Binding a nuclear transport factor 2 family protein with a minibinder

The target is a nuclear transport factor 2 family protein, or possibly one domain of it, from an unclassified Methylobacterium. Its site lies mainly on beta strands, where hydrophobic side chains are bordered by charged ones.

Target sequence: MTSEEGTALIRAMFEAFCDLDRPVEEIAAYFAPGYVQRVDGREFGREGFLDHLRALRTTLRRLDFVIEQIVCDGASAASVHVAHALKRTGEAVRVKVIAFYKLEHGQISLVDELTRLVHGDASDRDLAFVRHA

Starting binder, 68 residues in three helices: GSSFLDKFLEEAKEFFEEADDEDLEHLIRAAEAFAKDGSSSGSNAKKFKEFAKALIDAAKKAAKKKRQ

Co-folded model of the target and the binder:
Amino acid sequence: MTSEEGTALIRAMFEAFCDLDRPVEEIAAYFAPGYVQRVDGREFGREGFLDHLRALRTTLRRLDFVIEQIVCDGASAASVHVAHALKRTGEAVRVKVIAFYKLEHGQISLVDELTRLVHGDASDRDLAFVRHA
Amino acid sequence: GSSFLDKFLEEAKEFFEEADDEDLEHLIRAAEAFAKDGSSSGSNAKKFKEFAKALIDAAKKAAKKKRQ
């Protein structure tokens, strides 16, 4: 996969992620069968990630990503981006993220994220991967 | 370097200043894994390795400073 194709894949994934009406299965197609997600040292497999995504969507009215920088060599990528969310409760949340990616066979096989809460409650720090009890 | 690299490092500085030792170790491991696997050739591959190395060096410096 070229650097341009890898960058486009990641941007398309973010666009799909922001569409709260899109079936989760369509978002899952961006991720490899053995996908691993890490967020601030917490690790999730593919199904754990999808469960978090389902839970996240129940708490949000809007979700947008602003990708400030992204670089890809075709097999690996890195980004700095900001997640902007509006909770159904009316609260705004912003999280700045440094992420590292592995890509294989046109899919994302790893995302390793470090997050920094810019605005919002401390419990919202891992916004994209909030789980509900 | 490039304006991309400079901007990324500037934004990462706040992460380093606020991160505890565990978060910094995680960042270093993630960046090291990234740099090791980025073995393809090309102009983007070179930028990637320089970027990962700069990020690792900054994180290690921040970790050393916090222990002083």
């Amino acid at each position: 996969m070229t650097s341009e194709e890898g960058t486009a894949l990641i941007r398309a994934m973010f666009e799909a992620f922001c569409d709260l009406d899109r079936p989760v299965e369509e978002i899952a197609a961006y991720f490899a069968p053995g996908y691993v997600q890490r967020v601030d040292g917490r690790e999730f497999g593919r199904e754990g990630f999808l469960d978090h995504l389902r839970a996240l969507r129940t708490t949000l009215r809007r979700l947008d990503f602003v990708i400030e920088q992204i670089v890809c060599d075709g097999a690996s990528a890195a980004s700095v981006h900001v997640a902007h969310a509006l909770k159904r409760t009316g609260e705004a949340v912003r999280v700045k993220v440094i992420a590292f990616y592995k890509l294989e066979h046109g899919q994302i096989s790893l995302v390793d994220e470090l997050t920094r809460l810019v605005h919002g409650d401390a419990s919202d720090r891992d916004l994209a991967f909030v789980r509900h009890a | 370097g490039s304006s991309f690299l400079d901007k990324f490092l500037e934004e990462a500085k706040e992460f380093f200043e606020e991160a505890d030792d565990e978060d910094l170790e995680h960042l270093i491991r993630a960046a090291e894994a990234f740099a090791k696997d980025g073995s393809s050739s090309g102009s983007n591959a070179k930028k990637f390795k320089e970027f990962a190395k700069a990020l690792i060096d900054a994180a290690k410096k921040a970790a050393k400073k916090k222990r002083q």

Binder helix 1 lies along target Val71, Val80, Ile98 and Arg116, helix 2 covers target Phe100 and Leu114, and helix 3 reaches target Val71, Asp73 and Ala78. All structures and binding outcomes here are computed predictions, not measurements. Each mutant is made from, and compared with, the working design, meaning the best binder so far.

1. How would you characterise the binding outcome of G38I? Result: Improved binding is predicted. Binder Gly38, in a loop, only grazes target Asp73, and Ile38 makes no steady target contact, so the contacts do not explain the gain. G38I is carried forward.

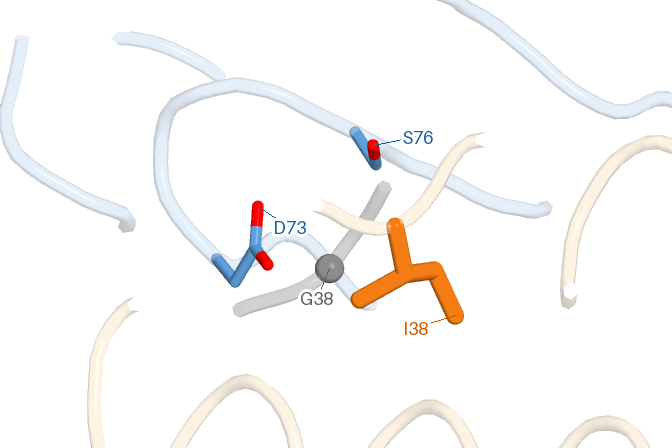
G38I near target Asp73 and Ser76, with the old residue gray, the new one orange and target residues blue. Here and below, any dashes link polar atoms that lie close in one sampled model; the description keeps to bonds found in a majority of the models.

2. Does A31Y+F48Y disrupt association with the target? Result: Yes, predicted association is severely disrupted. Binder Ala31 in helix 2 sits beside target Phe100, while binder Phe48 in helix 3 rests on target Val71, Cys72 and Asp73. The mutant cannot be placed reliably. Crowding is plausible, but either tyrosine could be responsible.

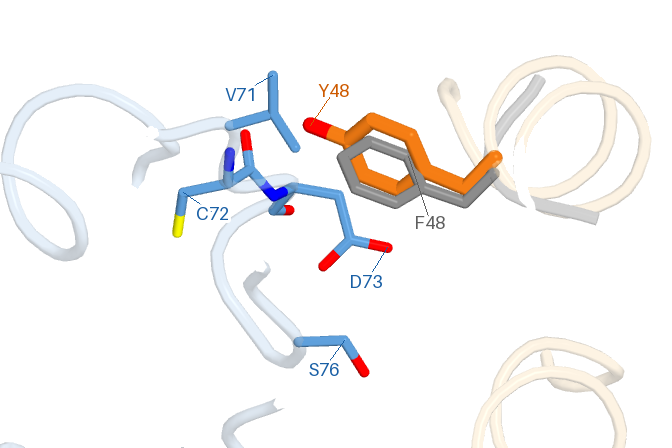
F48Y laid onto the earlier design's pose, with target Val71, Cys72, Asp73 and Ser76.

3. In the model, does K7V+E18D tighten or loosen the complex? Result: It loosens the modelled complex greatly. Binder Lys7 in helix 1 touches target Gln69, and binder loop residue Glu18 forms a salt bridge with target Arg116. Both side chains become shorter, but no dependable arrangement emerges to show which change matters.

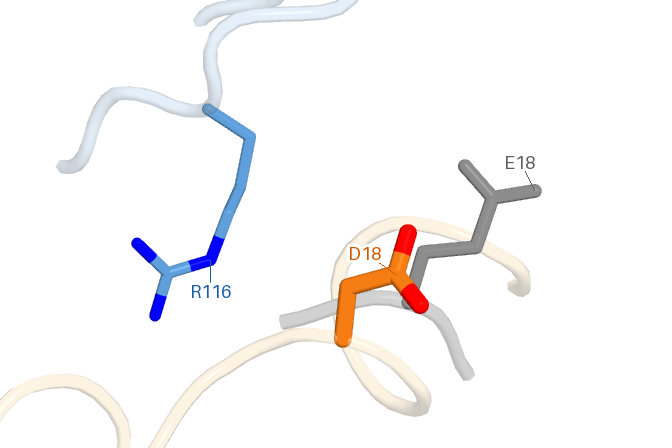
E18D beside target Arg116.

4. Is F34V+N44L favourable or unfavourable for binding? Result: Strongly unfavourable, as predicted by the model. Binder Phe34 in helix 2 spans target Ser76, Ala77 and Phe100, whereas binder Asn44 in helix 3 just brushes target Asp73. The mutant's placement is uncertain. Losing the ring seems the likelier cause, though the pair does not isolate it.

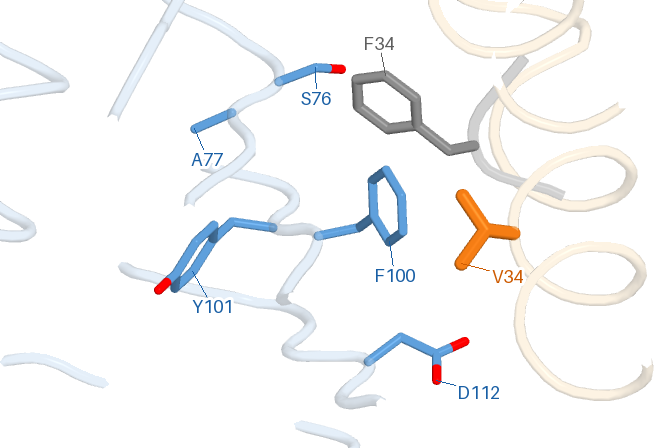
F34V with target Ser76, Ala77 and Phe100.

5. Imagine the working design with only F15Q changed. How would its affinity compare? Result: Lower affinity is predicted. Binder Phe15 in helix 1 contacts target Lys96, Ile98, Leu114, Thr115 and Arg116. Glutamine loses Lys96 and Thr115 but hydrogen bonds to the Leu114 backbone. That bond and new contacts elsewhere apparently cannot replace a broad hydrophobic ring.

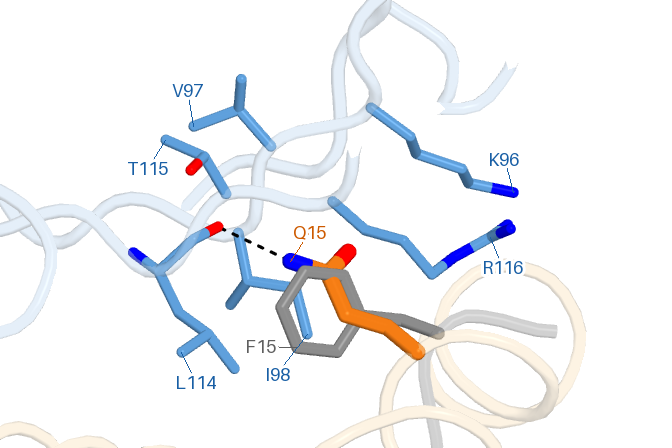
F15Q with target Lys96, Ile98, Leu114, Thr115 and Arg116.

6. Is the F8Y mutant worth pursuing for binding? Result: No, it is predicted to bind far worse. Binder Phe8 in helix 1 nestles against target Gln69, Ala78, Ser79 and Val80. With tyrosine, no convincing complex forms, suggesting that the added hydroxyl lacks room or a polar partner.

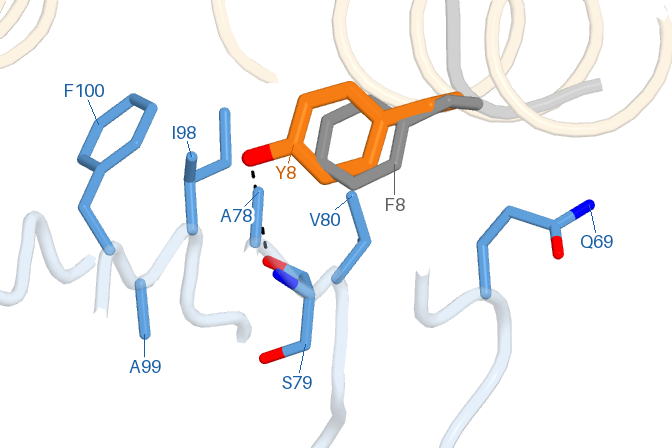
F8Y with target Gln69, Ala78, Ser79 and Val80.

7. How would you characterise binding after A19D+F48S? Result: Impaired binding is predicted. Binder Ser48 only skims target Val71, Cys72 and Asp73, which the phenylalanine covers. Binder loop position 19 loses its faint contact with target Arg116, and helix 1 loses some packing. Reduced hydrophobic coverage may be responsible, but neither substitution is tested alone.

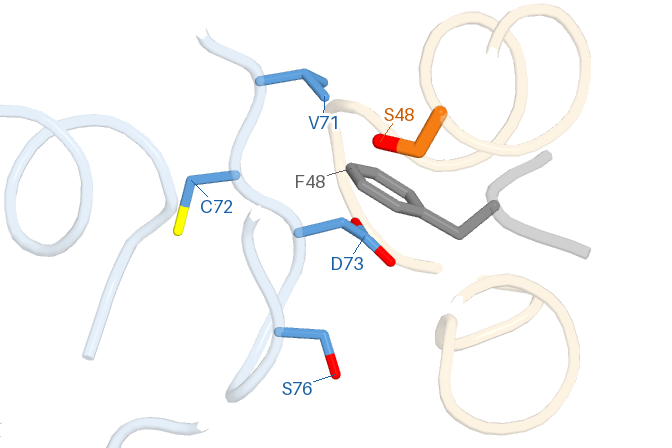
F48S with target Val71, Cys72 and Asp73.

8. Does F15V+L27M disrupt association with the target? Result: Yes, modelled association suffers greatly. Binder Val15 keeps the ring's partners except target Thr115. In helix 2, binder Met27 meets target Ile98, Phe100 and Leu114, just as leucine does. Such similar contacts do not explain so large a loss.

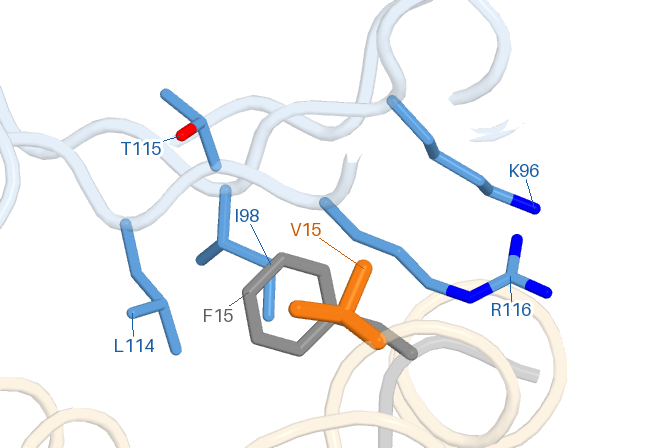
F15V with target Ile98, Leu114, Thr115 and Arg116.

9. Does F8Q+F34K tighten or loosen the modelled complex? Result: It loosens the computed complex sharply. The binder rings lying against target Val80 and Phe100 give way to polar and charged side chains, and no reliable binding position remains. Both probably suit these hydrophobic surfaces poorly, although their effects cannot be separated.

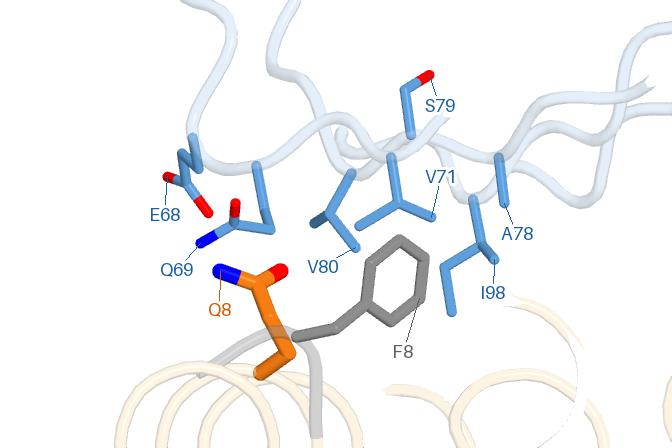
F8Q with target Gln69, Ala78, Ser79 and Val80.

10. Is E14D+E18G favourable or unfavourable for binding? Result: Favourable in the prediction. Binder Asp14 in helix 1 keeps the salt bridge to target Lys96, now packs against that lysine, and adds a backbone hydrogen bond with target Arg116. Binder Gly18 gives up the salt bridge to that arginine, so the bridge appears dispensable. Both substitutions are kept, and the credit cannot be divided.

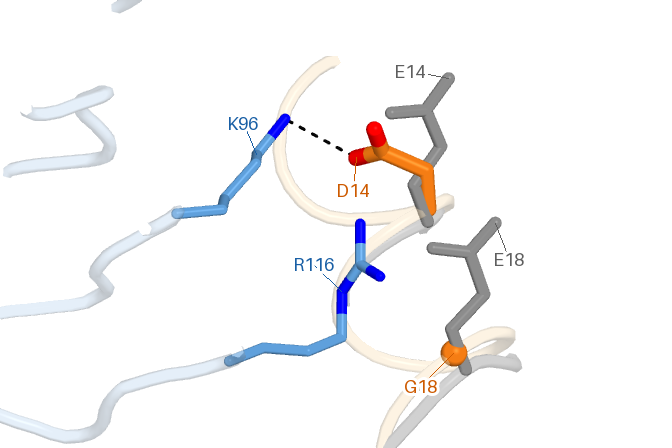
E14D+E18G with target Lys96 and Arg116.

11. Imagine adding only G18I+F34Y to the working design. How would its affinity compare? Result: Much lower affinity is predicted. Isoleucine replaces a flexible binder glycine near target Arg116, and the binder ring against target Phe100 gains a hydroxyl. The mutant has no trustworthy placement, leaving either change suspect.

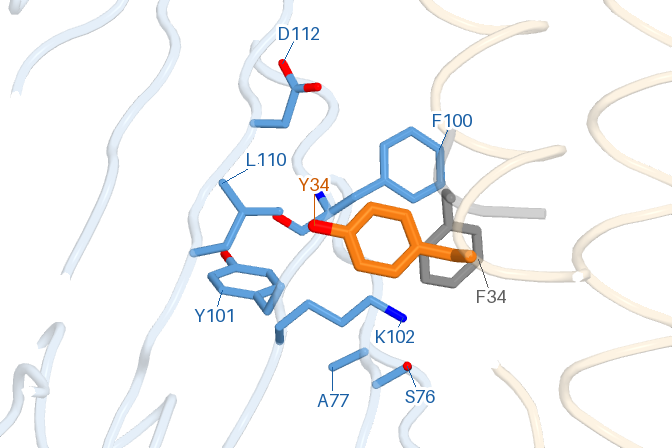
F34Y with target Ser76, Ala77, Phe100 and Tyr101.

12. Is the D14A mutant worth pursuing for binding? Result: No, its predicted binding is far worse. Binder Ala14 loses the salt bridge and packing with target Lys96 and only grazes target Arg116. The binder shifts, and its Glu11 and His26 lose hydrogen bonds. An acidic side chain here probably helps position helix 1.

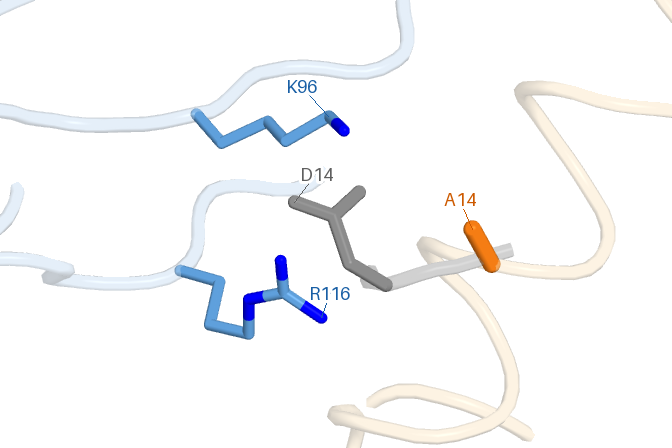
D14A with target Lys96 and Arg116.

13. How would you characterise binding after F48L+F51M? Result: Improved binding is predicted. In helix 3, binder Leu48 trades target Cys72 for Ala78, while binder Met51 retains target Val71 and Ala78. Binder Phe34 also reaches target Ala78 and binder Ser40 hydrogen bonds to target Asp73, though binder Phe8 loses some packing. Aliphatic side chains may fit this patch more closely than rings. The pair is carried forward.

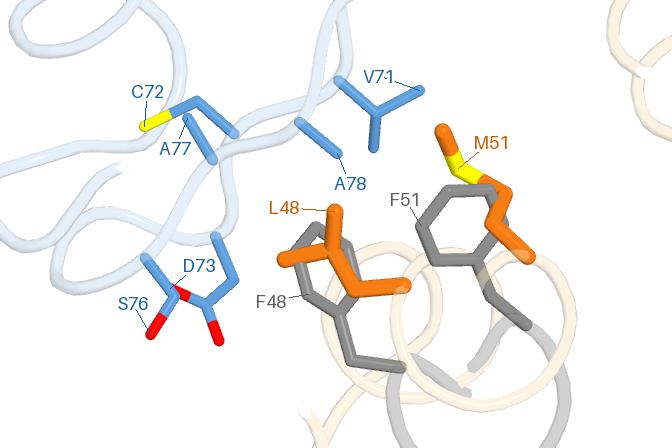
F48L+F51M with target Val71, Cys72, Asp73 and Ala78.

14. Does F34Y alone disrupt association with the target? Result: Yes, predicted association is badly disrupted. Binder Tyr34 gains hydrogen bonds to the backbone of target Ala77 and Tyr101 and touches target Lys102, but leaves target Ala78. Binder His26 also swaps its hydrogen bond from target Asp40 to Asp112. Accommodating the hydroxyl seemingly costs more than the new bonds return.

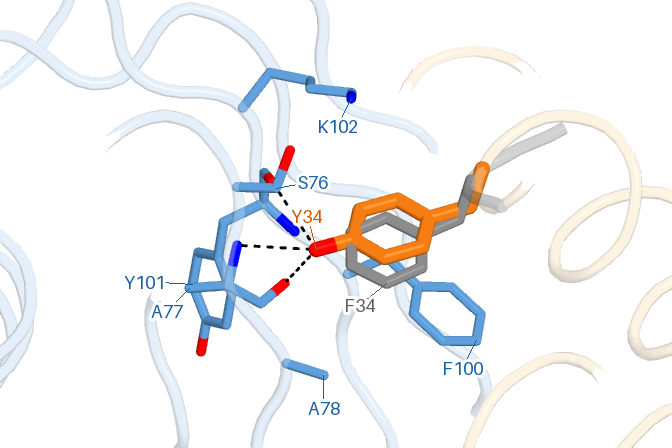
F34Y with target Ala77, Ala78, Phe100, Tyr101 and Lys102.

15. In the model, does H26N tighten or loosen the complex? Result: It tightens the modelled complex. Binder Asn26 in helix 2 keeps the hydrogen bond to the target Asp40 backbone but sheds histidine's packing against target Asp40 and Gly41. Binder Glu11 and Leu27 gain contact with target Val80 and Ile98 respectively, so the smaller residue may let the helices settle. H26N is kept.

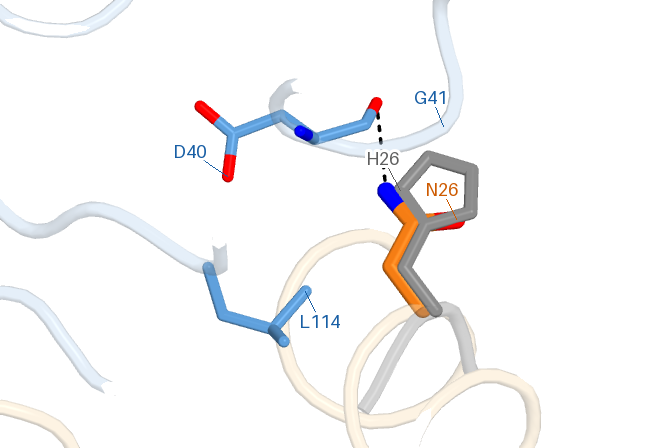
H26N with target Asp40, Gly41 and Leu114.

16. Is F4I+F34L favourable or unfavourable for binding? Result: Unfavourable in the prediction. Binder Ile4 in helix 1 scarcely reaches target Gln69 and Val71, where the ring rests. Binder Leu34 retains target Phe100 but loses Ser76, Ala77 and Ala78. Both replacements may be too short, though neither is isolated.

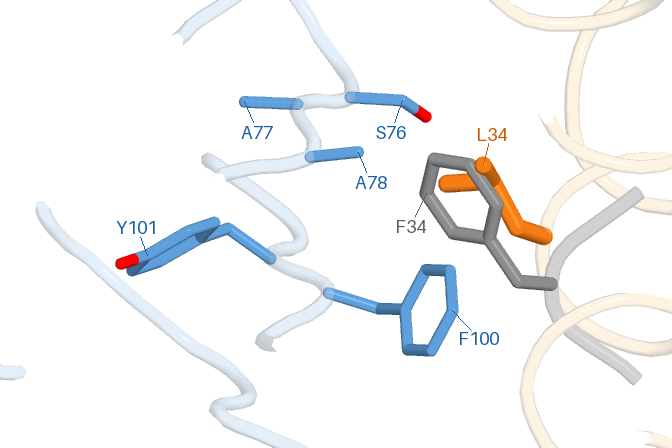
F34L with target Ser76, Ala77, Ala78 and Phe100.

The best design overall carries E14D+E18G+H26N+G38I+F48L+F51M. It is predicted to bind far better than the starting binder, with a confidently modelled interface.

Final sequence: GSSFLDKFLEEAKDFFEGADDEDLENLIRAAEAFAKDISSSGSNAKKLKEMAKALIDAAKKAAKKKRQ

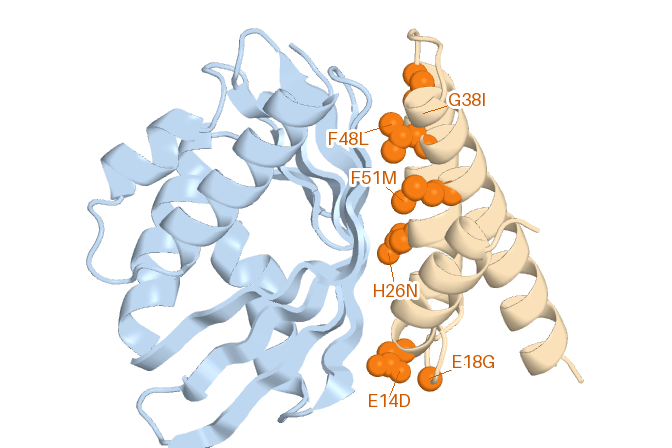
The final complex, with the target pale blue, the binder pale orange and side chains that differ from the start as orange spheres.

The predictions favour a hydrophobic binder face built on Phe8 against target Val80, Phe15 against target Ile98 and Leu114, and Phe34 against target Ala78 and Phe100. Binder Phe4, Leu27 and Leu55 extend this face, and binder Leu48 and Met51 together suit target Val71 and Ala78 better than two phenylalanines.

At the rim, they favour an acidic residue at binder position 14 near target Lys96 and a compact hydrogen-bond donor at position 26 near target Asp40. In the binder's loops, Ile38 helps for unclear reasons, and Gly18 works alongside Asp14. They argue against tyrosine at binder position 8 or 34, glutamine at 15 and alanine at 14. On the weaker evidence of paired substitutions, they also discourage smaller side chains at 15 or 34 and serine at 48. Extra hydrogen bonds do not appear to compensate for disturbing the central phenylalanines.